Nanobody against a SnoaL-like domain: what each substitution does at the interface

The site on this SnoaL-like domain from Euzebya poses a mixed chemical problem. Its helices present small residues, mostly alanine and glycine, which give a binder little to grip. Among them stands an arginine whose positive charge needs a partner, with acidic residues close by. Around the helices run loops carrying valine, proline and phenylalanine, which suit nonpolar contact. A binder has to satisfy the charges and cover the greasy patches at the same time.

The binder is a nanobody, numbered sequentially along the chain shown. All structures and binding effects here are computed, not measured; they are plausible, but they are predictions only.

Target, SnoaL-like domain-containing protein: MTDLAAIREVEQVFVTYFDRVDAKDPEGAAAVFAEDARIDIMTGRVVEGRDAYARTLAAVLGQYGRTSHHVSNFQVTVDGDRAELMAYVDAVHRMKSDGRIWQLWARIVDVLERRDGEWTVVEHTLHGVDSEPPWDAIPDDWYPGHPDRPFADTAS

Starting nanobody: EVQLVESGGGTVQPGGSLRLSCEVSGTSDYNFVYGWDRQAPGKQRELVATIFGEDIMYYADSVKGRFAISRDKDKNTVYLEMNNLKPEDTAVYYCDVIVFDEKKGRATISWGQGTQVTVSS

In the starting model, the binder's D37 and D96 both form salt bridges with the target's R55. I98 and I109, in CDR3, lie against A52 and R55 of the target. Y58, in CDR2, covers P26 and A58, while the backbone of A107 hydrogen-bonds with the backbones of V46 and E48. Each round below tries one substitution on the current lead, which at first is this starting design.

The first round is M to S at position 57, in CDR2, and it is predicted to leave binding about the same. In the current lead, M57 only grazes the target's G62, and S57 does no more. A side chain with so little contact probably has little to lose when it becomes smaller and more polar. The substitution is not carried forward.

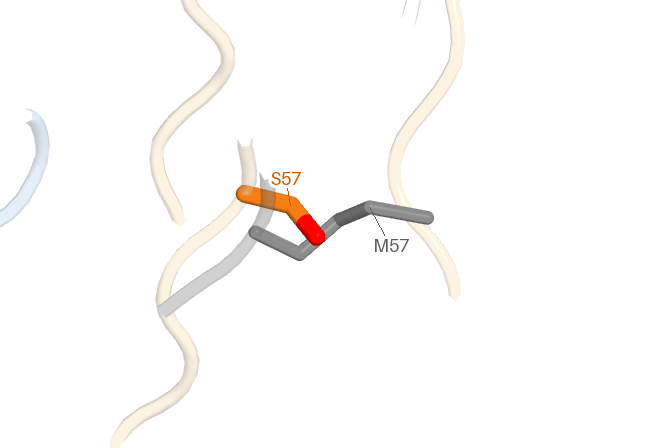
M to S at position 57, old side chain in gray and new one in orange; no target residue is close enough to be drawn. Dashes in these pictures mark polar contacts in a single prediction; the discussion ignores those that don't recur across predictions.

Y to A at position 58, also in CDR2, is predicted to bind more weakly. The tyrosine rests on the target's P26 and A58. With alanine in its place the model gives no reliable placement, so new contacts cannot be read. The likely cost is the broad aromatic ring, which a single methyl group cannot replace. The current lead keeps Y58.

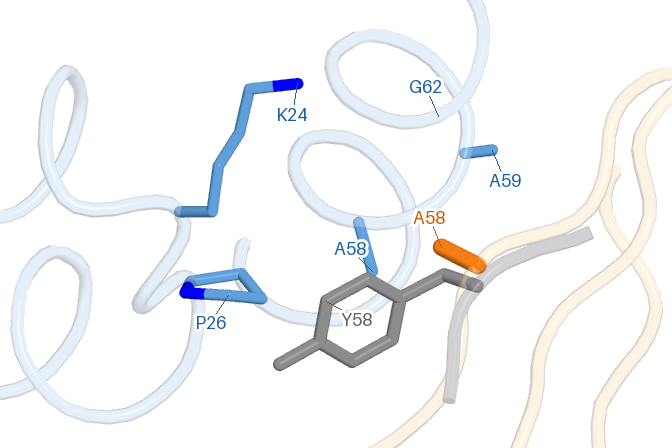
Y to A at position 58, with K24, P26, A58, A59 and G62 of the target.

The next round turns to CDR3, with T to D at position 108. This variant is predicted to bind more weakly, and the lead is unchanged. T108 sits lightly against the target's E48. Aspartate would bring a negative charge towards that glutamate, so repulsion is a reasonable inference, though the variant's own placement is too uncertain to confirm it.

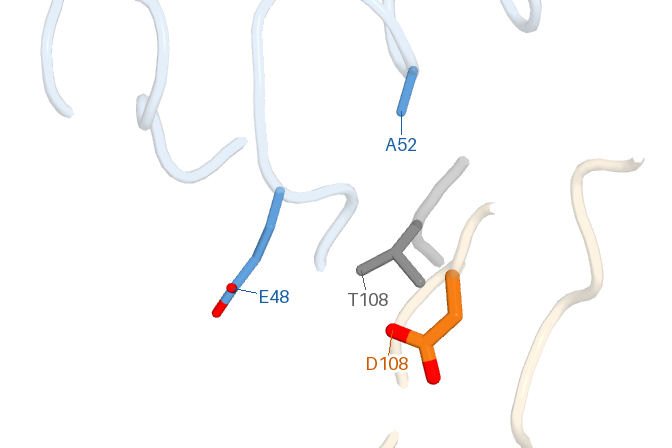
T to D at position 108, with E48 and A52 of the target.

Position 58 is then changed from Y to R, and again the design is predicted to bind more weakly. Arginine is long, unlike alanine, but it too lacks the aromatic ring that covers P26 and A58 of the target, and its charge finds no obvious partner in those two residues. No dependable placement emerges for R58. Y58 stays in the current lead.

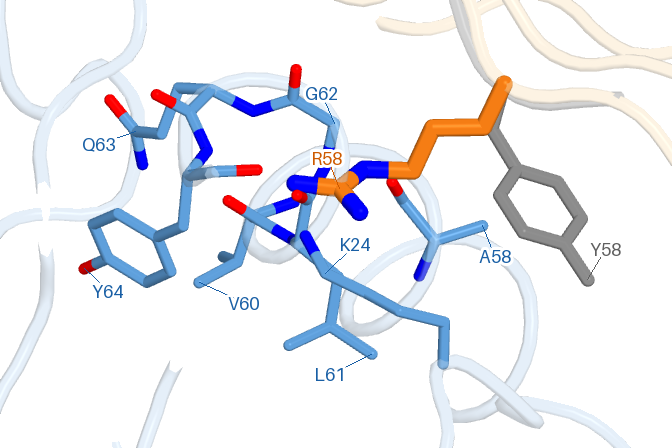
Y to R at position 58, the variant laid onto the earlier design's pose, with K24, A58, V60, L61, G62, Q63 and Y64 of the target.

A to L at position 107, in CDR3, is predicted to bind more tightly, and it becomes the current lead. A107 touches the target's V47 and pairs backbone to backbone with V46 and E48. L107 keeps those hydrogen bonds and reaches R45 as well as V47. The larger nonpolar side chain probably covers more of this strand-like edge. Elsewhere, K104 gains a salt bridge with the target's E48 while R106 loses its own, and F52 no longer lies against A59.

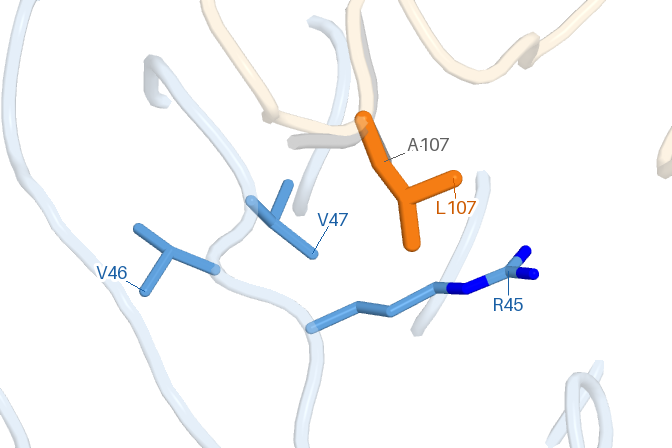
A to L at position 107, with R45, V46 and V47 of the target.

I to Y at position 98, in CDR3, is predicted to bind far more weakly and is dropped. I98 nestles against A52 and R55 of the target. For Y98 the model finds no placement it can stand behind. A bulky aromatic ring may be too large for the space that the isoleucine fills.

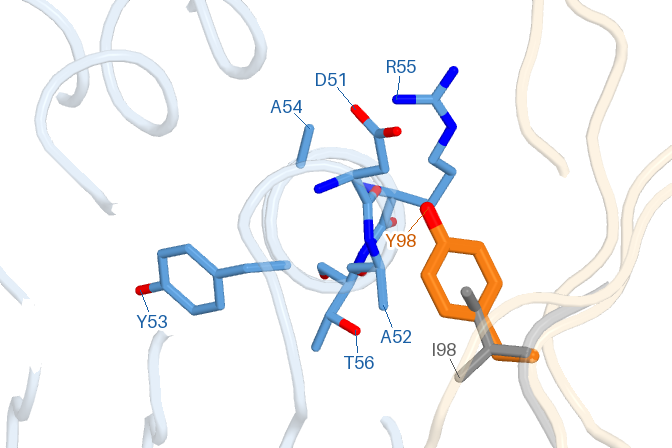
I to Y at position 98, the variant laid onto the earlier design's pose, with D51, A52, Y53, A54, R55 and T56 of the target.

At position 109, near the end of CDR3, the substitution is I to N. It is predicted to bind far more weakly, so the lead stands. I109 makes nonpolar contact with the target's D51, A52 and R55. Asparagine is polar, and the probable loss is that greasy contact; the model does not place N109 with confidence.

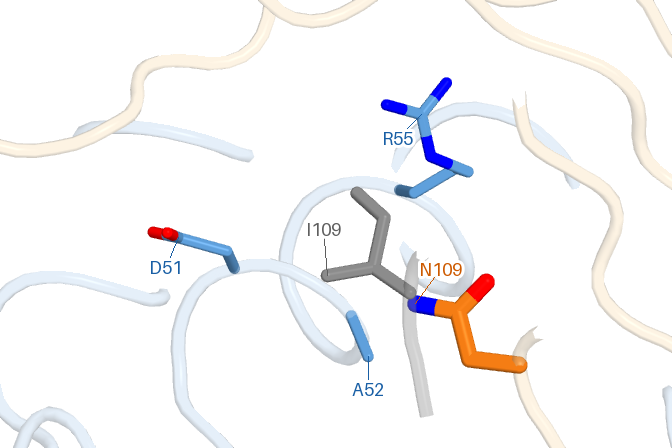
I to N at position 109, with D51, A52 and R55 of the target.

I to S at the same position, 109, is likewise predicted to bind far more weakly, and it is not kept. The contacts at stake are the same three, D51, A52 and R55 of the target. Serine is smaller than asparagine but also polar, so both results fit a need for a nonpolar side chain here. Once more, the variant's contacts cannot be read reliably.

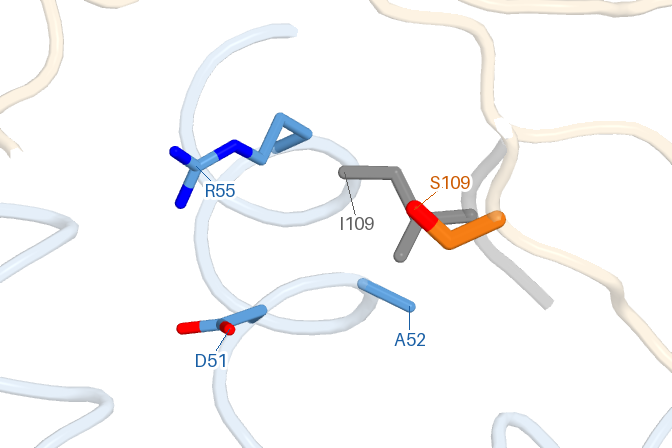
I to S at position 109, the variant laid onto the earlier design's pose, with D51, A52 and R55 of the target.

The following round makes I to L at position 98. It is predicted to bind more tightly and is carried forward as the current lead. L98 retains the contacts with A52 and R55 of the target and adds one with F151. The two side chains are equal in size but branch differently, and the added nonpolar contact probably helps. F52 also returns to A59.

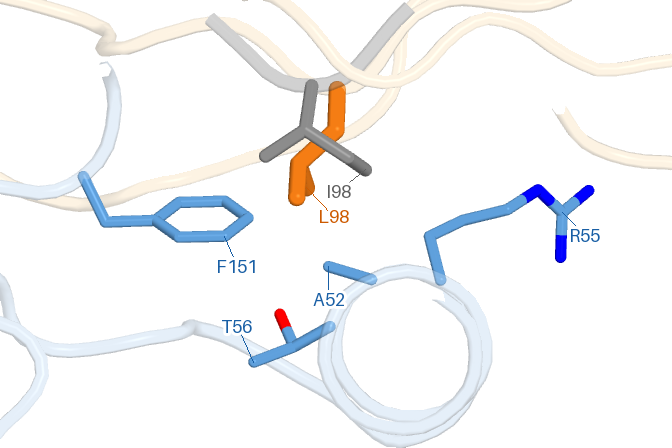
I to L at position 98, with A52, R55, T56 and F151 of the target.

V to F at position 33, in CDR1, is predicted to bind far more weakly, and the lead does not change. V33 lies against the target's F151. F33 keeps that contact and adds A59, while L107 loses its own contact with F151. The listed contacts do not account for so large a drop; crowding by the bigger ring is one possibility.

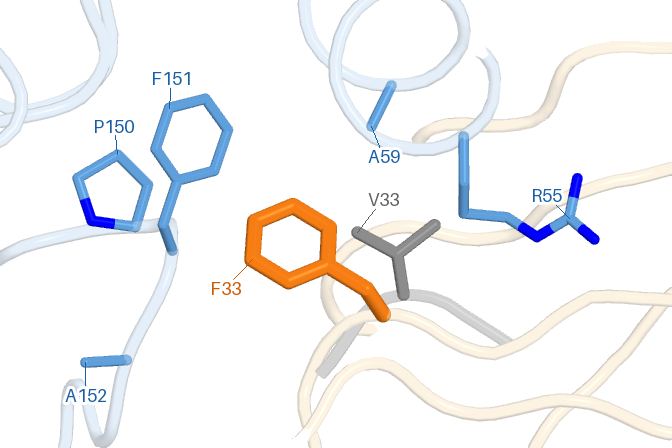
V to F at position 33, with R55, A59, P150, F151 and A152 of the target.

In CDR3, D to E at position 96 is predicted to bind far more weakly, so D96 remains. Here the charge is preserved: E96 still forms the salt bridge with the target's R55, and even rests against it. The only loss noted is T50's contact with A58 of the target. The contacts therefore leave the result largely unexplained, although the longer side chain of glutamate may fit less well.

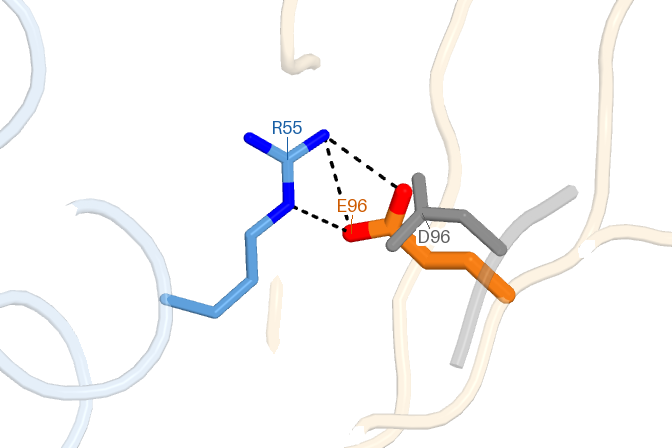
D to E at position 96, with R55 of the target.

F to K at position 32, in CDR1, is predicted to bind more weakly and is set aside. F32 makes only slight contact with the target's P150, and K32 holds no lasting contact at all. Replacing an aromatic side chain with a charged one probably suits this proline poorly.

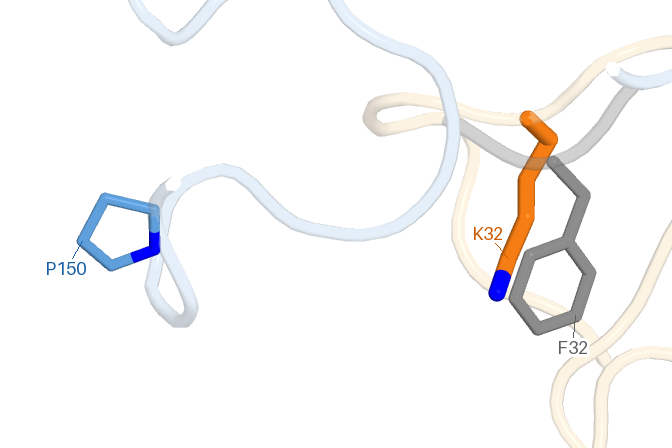
F to K at position 32, with P150 of the target.

Position 98 comes up again, now as L to F. This variant is predicted to bind far more weakly, and L98 stays in the lead. The leucine touches A52, R55 and F151 of the target, whereas F98 has no trustworthy placement. Like tyrosine before it, phenylalanine brings a large ring, which may not fit where leucine does.

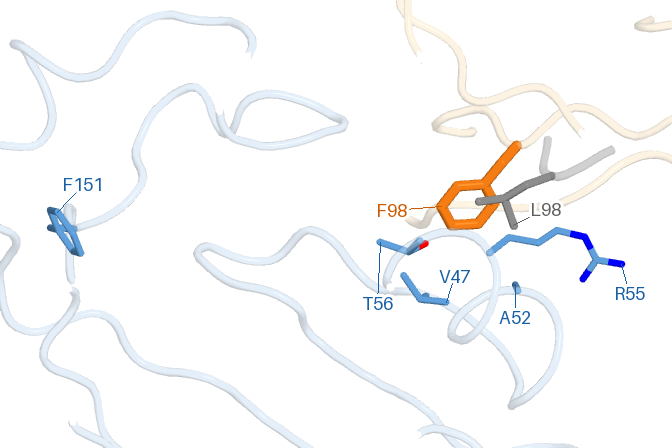
L to F at position 98, with V47, A52, R55, T56 and F151 of the target.

G to R at position 105, in CDR3, is predicted to bind more tightly and becomes the current lead. Both G105 and R105 do little more than brush the target's V46, and no other contact is reported to change. The contacts do not explain the gain, so the reason stays open.

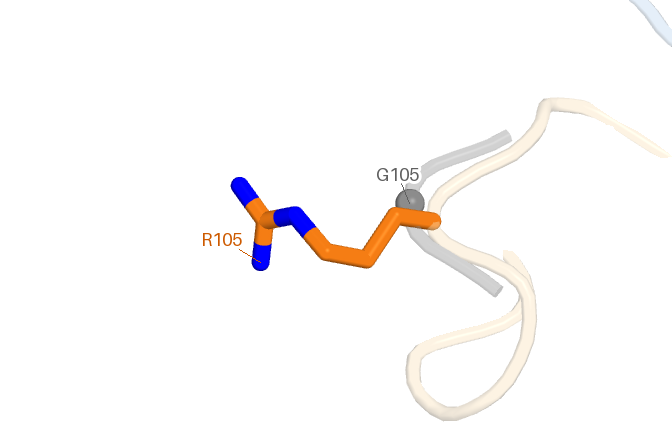
G to R at position 105; no target residue is close enough to be drawn.

V to F at position 33 is tried again, this time on a lead that carries L98 and R105. It is again predicted to bind far more weakly. V33 now lies against both R55 and F151 of the target, and F33 cannot be placed with confidence. The larger ring may again be too big for this spot, and valine is retained.

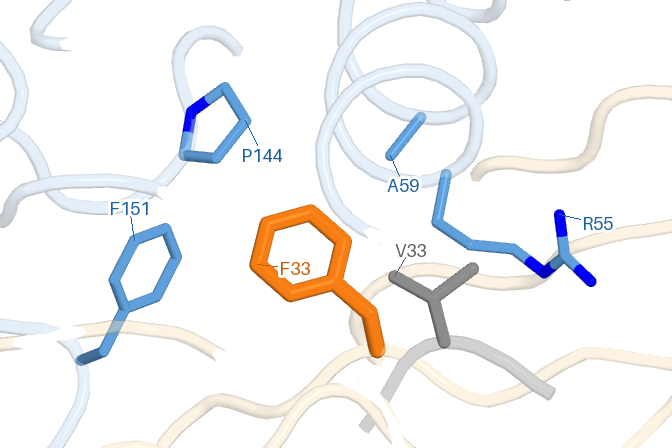
V to F at position 33, with R55, A59, P144 and F151 of the target.

I to V at position 109 is predicted to bind more tightly, and it is carried forward. In the current lead I109 contacts only R55 of the target; V109 contacts D51, A52 and R55. Valine is slightly smaller but still nonpolar, which may let it settle more closely. The change has costs elsewhere, as L47 loses contact with R55 and K104 with E48.

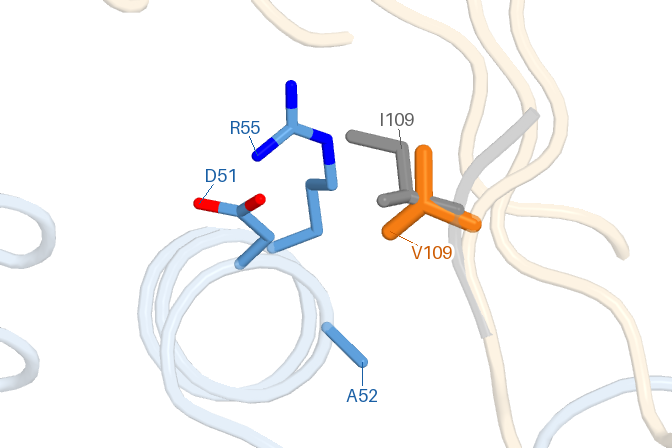
I to V at position 109, with D51, A52 and R55 of the target.

T to P at position 108 is predicted to bind more weakly, leaving T108 in the lead. Both side chains sit lightly near E48 and A52 of the target, so the visible differences lie elsewhere. R106 gains a salt bridge with E48 as K104 loses one, while F52 gives up F151 and L107 gives up R45. That lost contact area may be part of the cost.

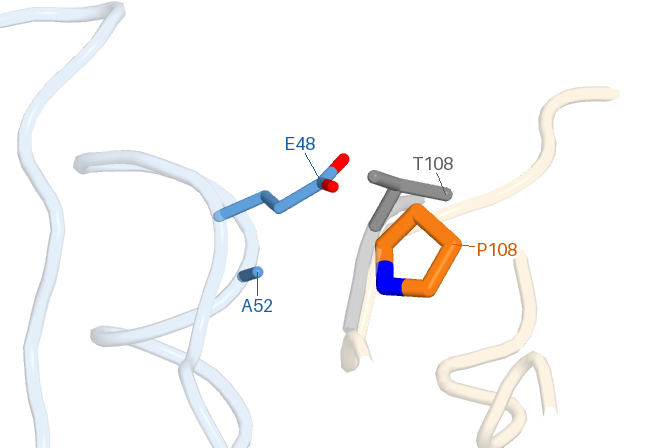
T to P at position 108, with E48 and A52 of the target.

N to I at position 31, in CDR1, is predicted to bind about equally well and is not adopted. N31 lightly touches P150, F151, A152 and D153 of the target, and I31 keeps no steady contact. Meanwhile the neighbouring F32 gains R45 and F151, and L107 loses A152. These shifts may roughly cancel out.

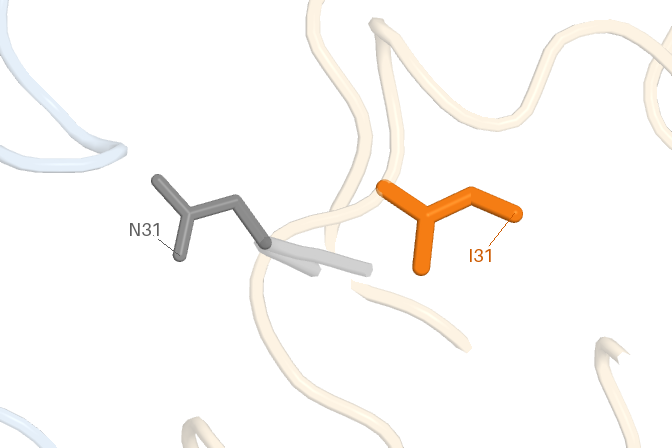
N to I at position 31, the old binder laid onto the new pose; no target residue is close enough to be drawn.

The best design overall is therefore the lead from the I to V round at position 109. It differs from the start by four substitutions: A to L at 107, I to L at 98, G to R at 105 and I to V at 109. Together they are predicted to make it bind far more tightly than the starting nanobody.

Final nanobody: EVQLVESGGGTVQPGGSLRLSCEVSGTSDYNFVYGWDRQAPGKQRELVATIFGEDIMYYADSVKGRFAISRDKDKNTVYLEMNNLKPEDTAVYYCDVLVFDEKKRRLTVSWGQGTQVTVSS

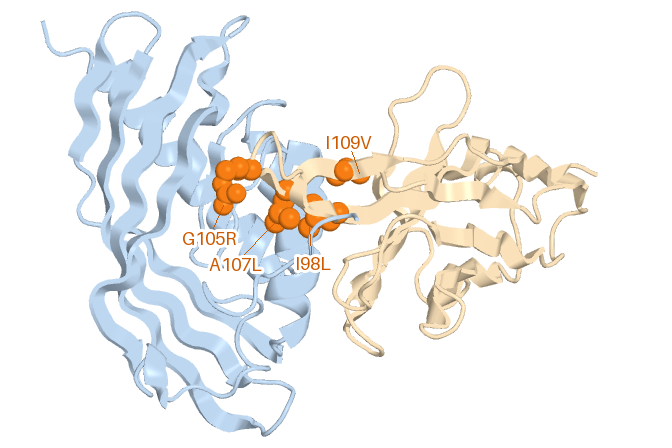
The whole final complex, target in pale blue and binder in pale orange, with the side chains that differ from the start as orange spheres.

What this target wants, as far as the predictions go, is a nonpolar CDR3 surface set around a well-paired arginine. The target's R55 is held by D37 and D96, and at position 96 the predictions favor aspartate over glutamate even though both can pair with it. Beside that charge, position 98 favors leucine over isoleucine, and both over the large aromatic rings. Position 109 favors valine, with isoleucine behind it, and the polar asparagine and serine are best avoided.

At position 107, leucine is favored over alanine: it covers R45, V47, F151 and A152 of the target while its backbone pairs with V46 and E48. Position 58 favors tyrosine against P26 and A58, since neither alanine nor arginine replaces it. Position 33 favors valine over phenylalanine on both leads tested. Phenylalanine is preferred to lysine at 32, and threonine to aspartate or proline at 108, where added negative charge near E48 looks unwise. Arginine at 105 is favored over glycine, but for no visible reason, so it makes a weak general rule. Positions 31 and 57 appear tolerant of the single changes tried.